Student: The target is a cupin domain-containing protein from Solirubrobacterales, and the starting design is a 70-residue minibinder.

Target: MPVPGDTFSLTDHEHLTVTTLTDDLLEVDARWDPSDDEPHPLPHRHPNQDEHFVVLEGELTARTDGVEHVLRAGDTIDVPRGTTHAMWNTHAGPTRATWQVRPALRTAEMWATLDGLRRAAGRMPTPEEGAAFLETYAPEFELAL

Starting design: SRAERRRRVLEGVEEILRELSRRYGVSPGPLHYIYASVAYDVGDRDVEELLREFRAVVEAMLRELRRRRQ

How does it sit?

Tutor: Every structure and change in binding here comes from computer prediction, with nothing measured in a lab. The binder's first helix lies along the target's Glu38, Pro39, Leu42, Leu143 and Leu145. Its second meets a hydrophobic surface including target Leu114, Leu117, Phe133 and Phe141. Its third covers the target's Met124 to Pro127 and the helix that follows.

Student: What does changing the binder's glutamate 64 to asparagine do?

Tutor: Predicted affinity is about the same. Asn64, in the third helix, still rests on target Ala131 and removes a negative charge near target Glu128, so that repulsion seems to cost little. The starting sequence remains our working design.

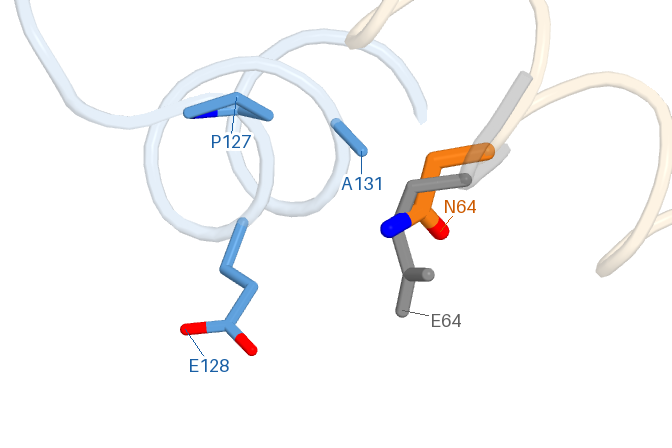
Glutamate 64 to asparagine near target Pro127, Glu128 and Ala131, with the old side chain gray, the new orange and target residues blue. The close-ups each come from a single predicted structure, whose polar contacts are dashed; only those that persist from model to model count as bonds in the text.

Student: And leucine 65 to glutamate with arginine 68 to leucine?

Tutor: That is expected to be a weaker binder, so we drop it. Leu65 lies against target Glu135, and Arg68 forms a salt bridge with it. Removing the positive partner while adding a negative neighbor could be the trouble, but the new design cannot be placed reliably.

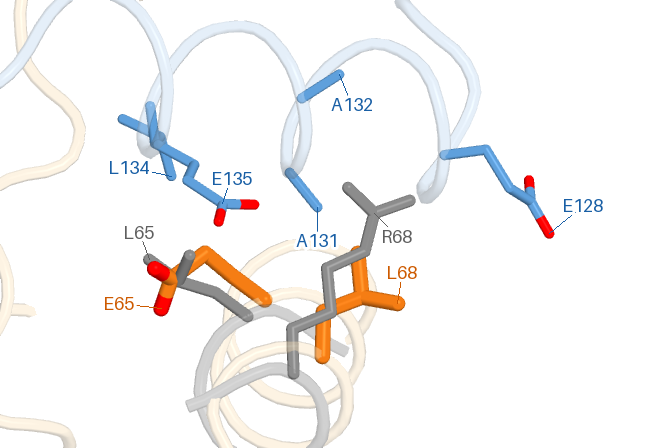
Leucine 65 to glutamate and arginine 68 to leucine near target Leu134 and Glu135.

Student: What about phenylalanine 54 to histidine?

Tutor: No real change is predicted, and Phe54 stays. It rests on target Met124, which the more polar histidine only grazes, suggesting that this third-helix contact is dispensable.

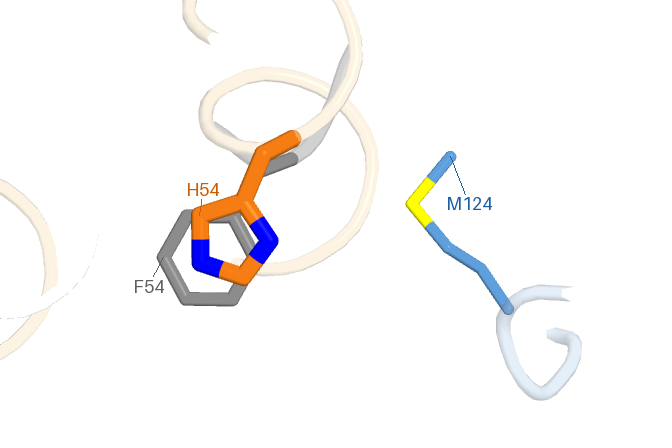
Phenylalanine 54 to histidine beside target Met124.

Student: How does valine 57 to phenylalanine fare?

Tutor: It gives a predicted gain and becomes the working design. Valine reaches only target Met124, while the ring extends along Pro125, Thr126 and Pro127. Binder Met61, a helical turn away, also picks up target Ala131 and Leu134. Fuller coverage of this largely nonpolar loop probably helps.

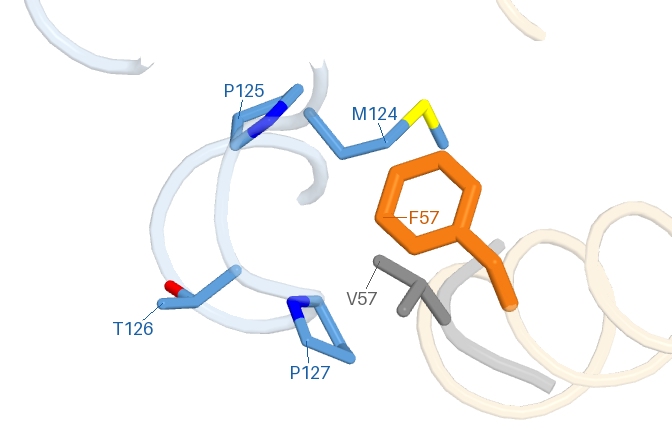
Valine 57 to phenylalanine beside target Met124 through Pro127.

Student: Suppose we change arginine 6 to lysine and leucine 62 to lysine?

Tutor: Predicted affinity hardly moves, so neither is kept. In the first helix, Lys6 forms a salt bridge with target Asp37, which arginine only brushes. Meanwhile, binder positions 31, 62 and 65 lose touch with target Leu134. The effects may cancel, or both may be small.

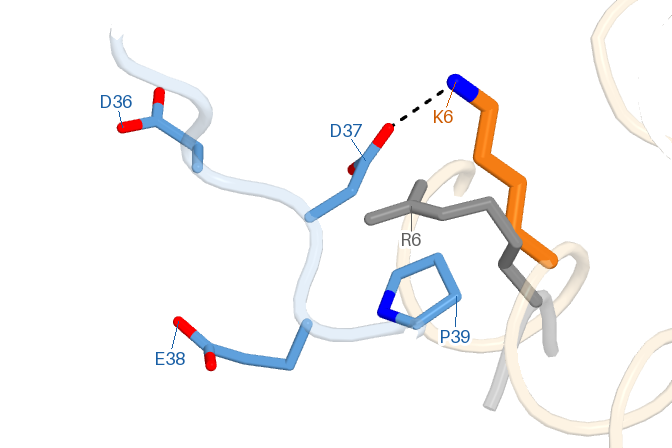
Arginine 6 to lysine near target Asp37, Glu38 and Pro39.

Student: What about serine 27 to asparagine with alanine 36 to arginine?

Tutor: The pair is expected to enhance affinity, and both carry forward. Asn27, in a loop, keeps serine's hydrogen bond to the backbone of target Leu143. In the second helix, Ala36 has no lasting contact, whereas arginine reaches target Thr11 and Pro41 and forms salt bridges with target Glu14 and Glu38. That charge pairing is a plausible cause, though neither substitution is tested alone.

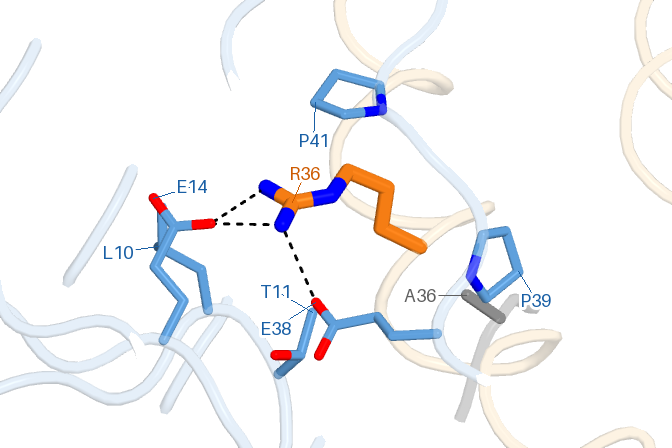
Alanine 36 to arginine near target Thr11, Glu14, Glu38 and Pro41.

Student: And isoleucine 34 to tyrosine?

Tutor: Binding is expected to be much the same, so Ile34 stays. From the second helix it touches target Pro125 and Phe133, while tyrosine keeps only Pro125. The extra bulk brings no apparent benefit.

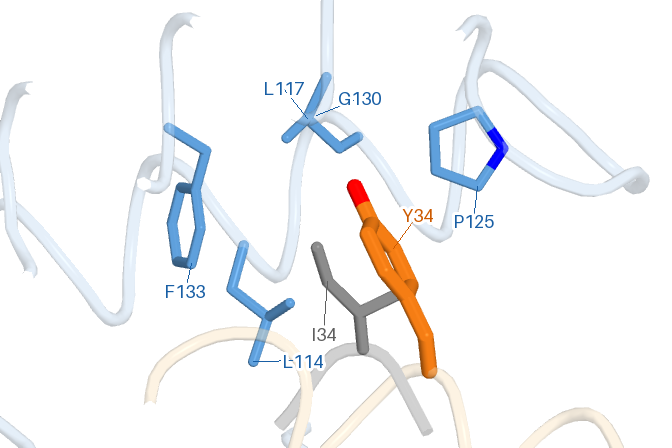
Isoleucine 34 to tyrosine near target Pro125 and Phe133.

Student: What happens with leucine 62 to glutamine?

Tutor: The prediction is essentially level, and we keep leucine. It only skims target Leu134 from the third helix, and glutamine has no lasting contact. Binder Asn27 shifts its hydrogen bonding from the backbone of target Leu143 to that of Ala138 and Phe141, without evident gain.

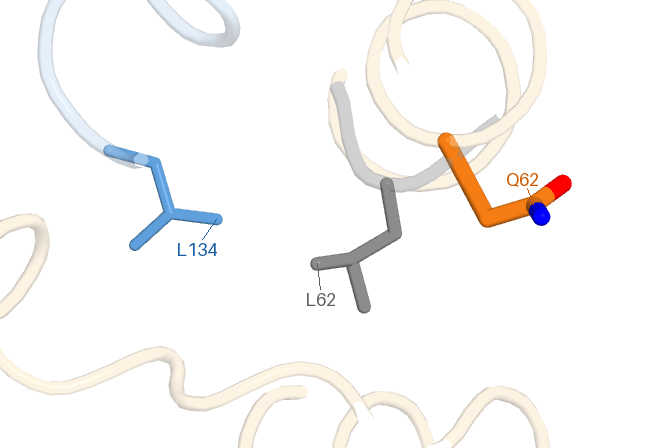
Leucine 62 to glutamine near target Leu134.

Student: And alanine 39 to glutamine?

Tutor: Predicted affinity is about unchanged, so alanine remains. This loop position seems peripheral: alanine just brushes target Pro39, and glutamine does little more with target Thr11 and Glu38.

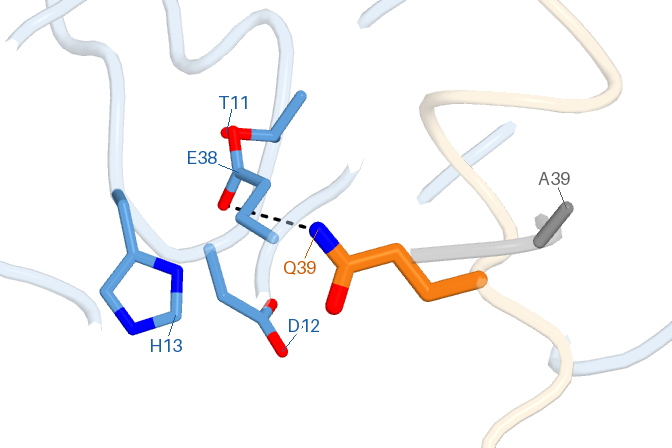
Alanine 39 to glutamine near target Thr11 and Glu38.

Student: What does histidine 32 to tyrosine do?

Tutor: This design is expected to be a stronger binder, and we adopt it. In the second helix, histidine lies against target Pro41, His44, Phe141 and Leu143. Tyrosine keeps Pro41, adds Leu42 and hydrogen bonds to the backbone of target His40, while binder Tyr33 gains a bond to the target's Leu42 backbone. A better fit against this loop may explain it.

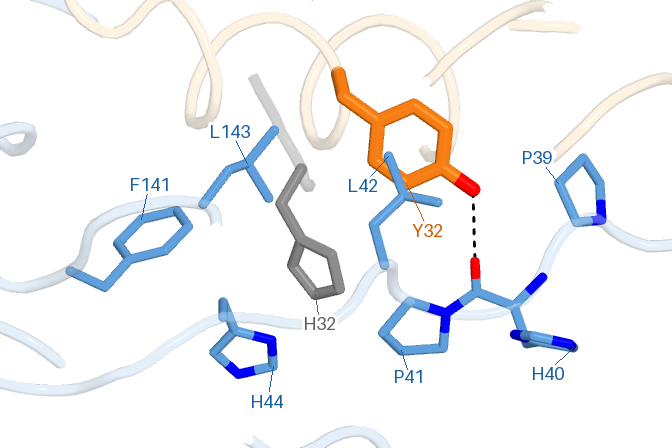
Histidine 32 to tyrosine near target His40, Pro41 and Leu42.

Student: And next door, tyrosine 33 to leucine?

Tutor: Predicted affinity is higher, so Leu33 joins the working design. Tyrosine touches target Pro41 and Phe141 and hydrogen bonds to His44 and the Leu42 backbone. Leucine gives up those bonds and nestles against target Met110, Leu114 and Phe141, a hydrophobic cluster that seems to suit it. Binder Tyr32 also loses its bond to target His40, so that bond appears inessential.

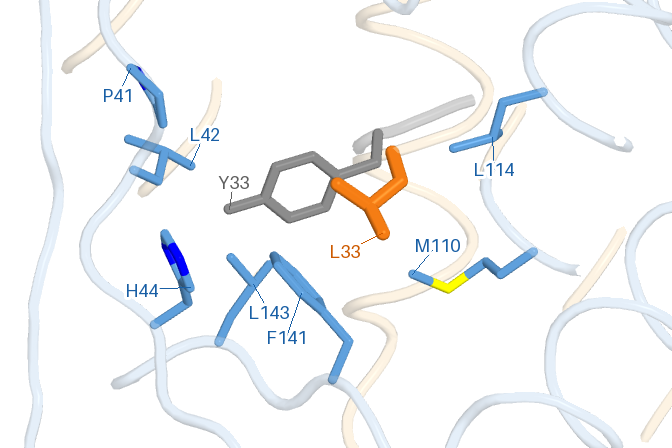
Tyrosine 33 to leucine near target Met110, Leu114 and Phe141.

Student: How about leucine 17 to lysine?

Tutor: The predicted loss is large, and Leu17 stays. It sits in the first helix against target Leu143 and Leu145, where a charge would probably be unwelcome. The lysine design has no dependable placement, so its contacts are unknown.

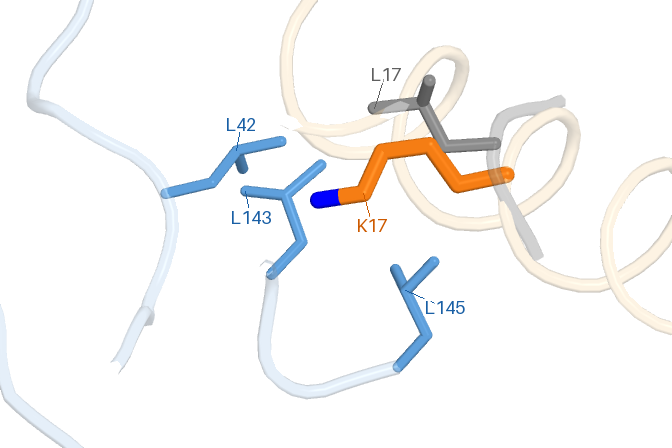
Leucine 17 to lysine, overlaid on the earlier design's pose, near target Leu143 and Leu145.

Student: What about tyrosine 40 to arginine with valine 47 to proline?

Tutor: Together they bring a predicted gain, and both are kept. Loop residue 40 trades contact with target Pro39 for a glancing approach to target Arg118, and position 47, in the third helix, has no lasting target contact either way. Binder Arg6 takes over from Arg36 in pairing with target Glu38. These contacts do not really explain the gain.

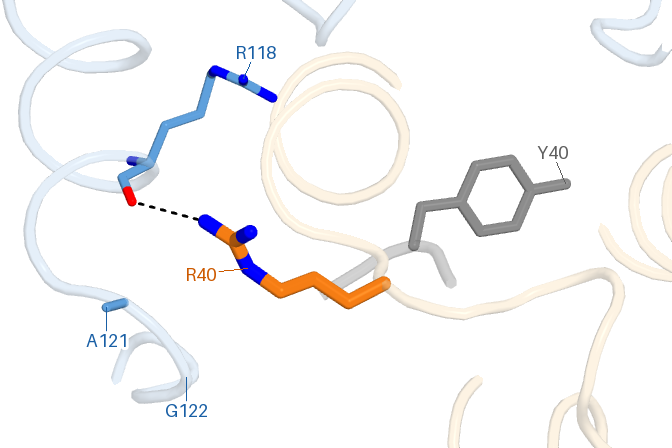
Tyrosine 40 to arginine near target Arg118, with the old binder overlaid on the new pose.

Student: And asparagine 27 to serine with methionine 61 to phenylalanine?

Tutor: That is expected to reduce affinity sharply, so we discard it. Ser27 loses the hydrogen bond to target Leu143's backbone, although serine makes it in the starting design. Phe61 keeps methionine's contacts with target Pro125, Pro127 and Gly130 and adds Thr126, but binder Arg6 and Leu31 lose contacts. The rigid ring might displace the binder, though the substitutions cannot be judged separately.

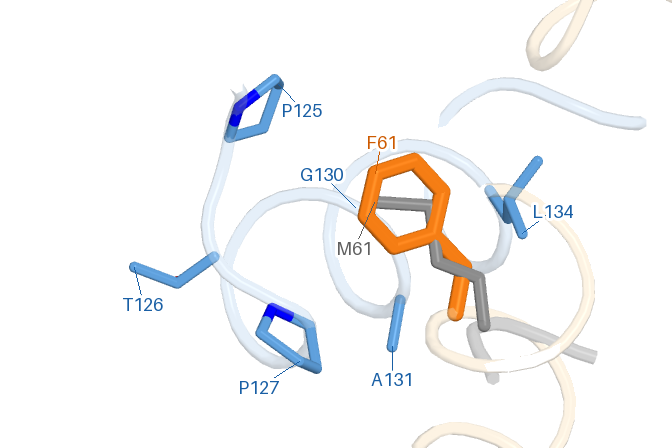
Methionine 61 to phenylalanine near target Pro125, Thr126, Pro127 and Gly130.

Student: What does proline 30 to valine do?

Tutor: Predicted affinity is lower, and proline stays. It sits against target Phe133, Leu134, Tyr137 and Ala138. Valine swaps Ala138 for Phe141, and binder Pro28 loses target Leu145. Both side chains are nonpolar, so proline's advantage may lie in shaping the start of the second helix.

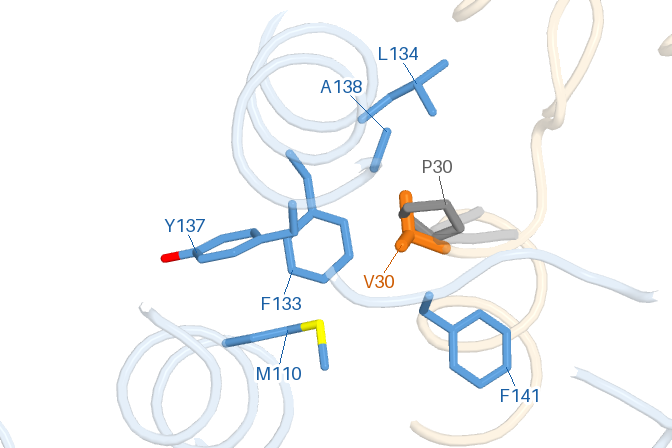
Proline 30 to valine near target Phe133, Leu134, Tyr137, Ala138 and Phe141.

Student: How does serine 37 to glutamate fare?

Tutor: It is expected to be a much weaker binder and is set aside. Ser37, in the second helix, tucks against target Leu114 and Arg118, hydrogen bonding to the backbone of target Leu10 and, through its own backbone, to Arg118. Glutamate gains a salt bridge with Arg118 but loses those bonds and Leu114. The space probably suits something small.

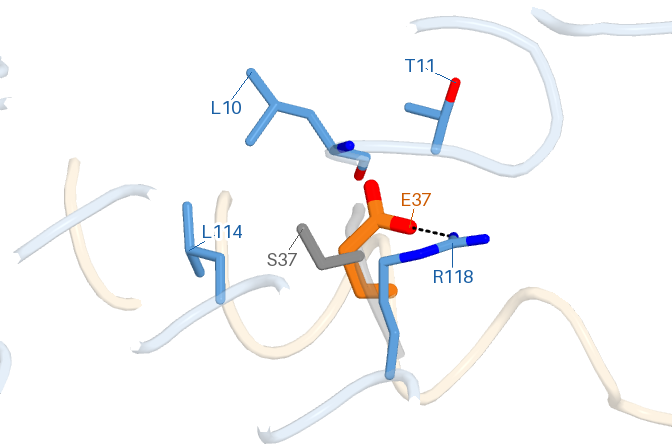
Serine 37 to glutamate near target Leu10, Leu114 and Arg118.

Student: And arginine 40 to lysine?

Tutor: There is no appreciable predicted change, so Arg40 remains. Arginine only grazes target Arg118. Lysine forms a salt bridge with target Asp12 but sits near Arg118's positive charge, which may offset it.

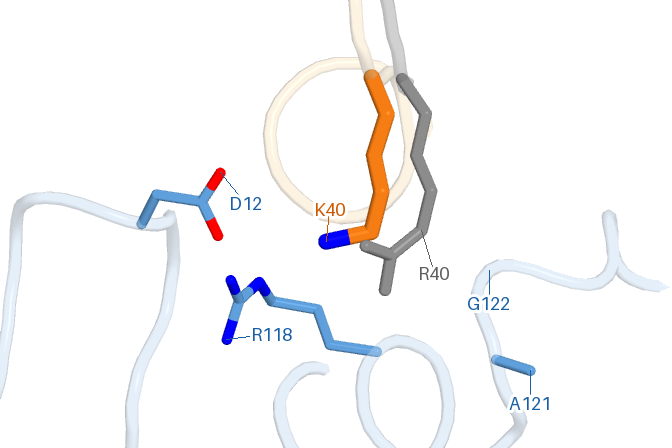
Arginine 40 to lysine near target Asp12 and Arg118.

Student: What about leucine 31 to isoleucine with leucine 33 to aspartate?

Tutor: The pair gives a predicted loss and is not kept. Ile31 holds target Leu134 but loses Gly130. Asp33 loses target Met110 and puts a charge against Leu114 and Phe141. That mismatch is a likely contributor, though either substitution could matter.

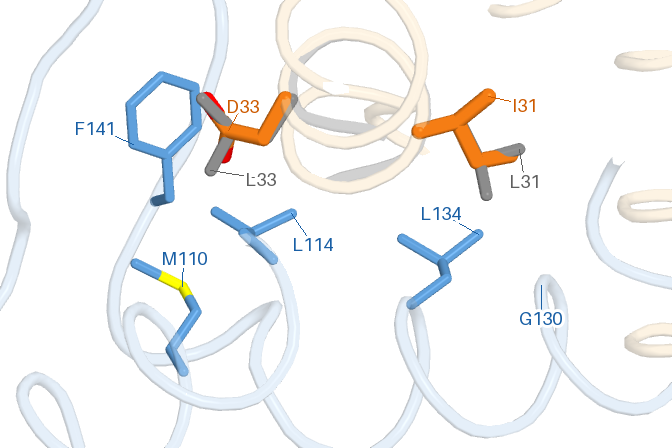
Leucine 31 to isoleucine and leucine 33 to aspartate near target Met110, Leu114, Gly130, Leu134 and Phe141.

Student: And glutamate 14 to serine with leucine 33 to valine?

Tutor: Predicted affinity is far lower, so the working design stands. Binder Glu14 lies against target Leu42, which serine scarcely reaches, and Val33 keeps target Leu114 and Phe141 but loses Met110. Binder Arg6 and Leu10 also come away from target Pro39. Shortening both side chains may loosen the fit, but their shares are unknown.

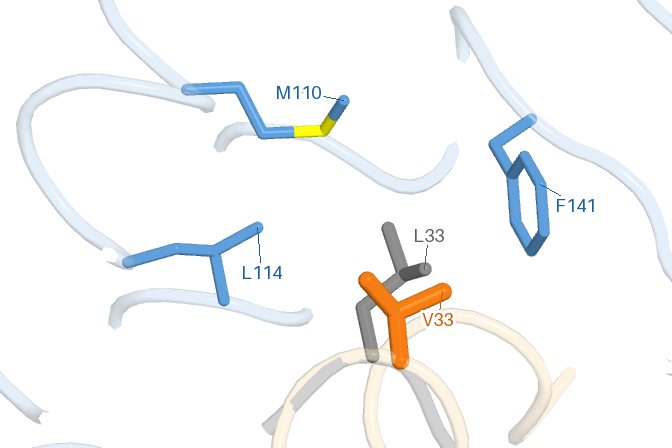
Leucine 33 to valine near target Met110, Leu114 and Phe141.

Student: Which design comes out best overall?

Tutor: The working design, carrying Asn27, Tyr32, Leu33, Arg36, Arg40, Pro47 and Phe57. It is expected to be a much stronger binder than the starting design, and its interface is predicted with confidence.

Final design: SRAERRRRVLEGVEEILRELSRRYGVNPGPLYLIYRSVARDVGDRDPEELLREFRAFVEAMLRELRRRRQ

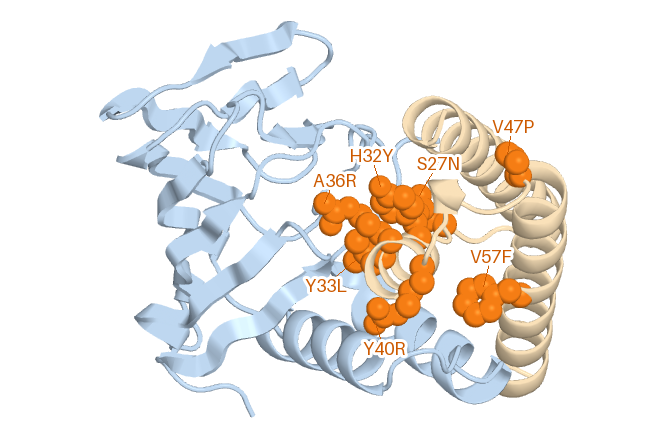
The final complex, with the target pale blue, the binder pale orange and side chains that differ from the start as orange spheres.

Student: So what does this target want from a binder?

Tutor: The predictions favor well-fitted hydrophobic side chains, centered on the binder's second helix: Pro30 against target Phe133 and Tyr137, Tyr32 beside target Leu42, and Leu33 among target Met110, Leu114 and Phe141. On the flanks, they favor Leu17 against target Leu143 and Phe57 over target Met124 and Pro125.

Among polar residues, they favor a small serine at binder position 37. The best design also has Asn27 bonding to the target's backbone, and Arg6, Arg36 and Arg68 facing target glutamates, though their individual worth is uncertain. Binder positions 39, 54, 62 and 64 tolerate the substitutions tried.

The predictions argue against lysine at 17, valine at 30 and glutamate at 37. With less certainty, because these come in paired substitutions, they discourage a shorter or charged residue at 33, serine at 14, phenylalanine at 61 and an acidic residue facing target Glu135. A new salt bridge alone is no assurance of higher predicted affinity, especially when it costs a close fit.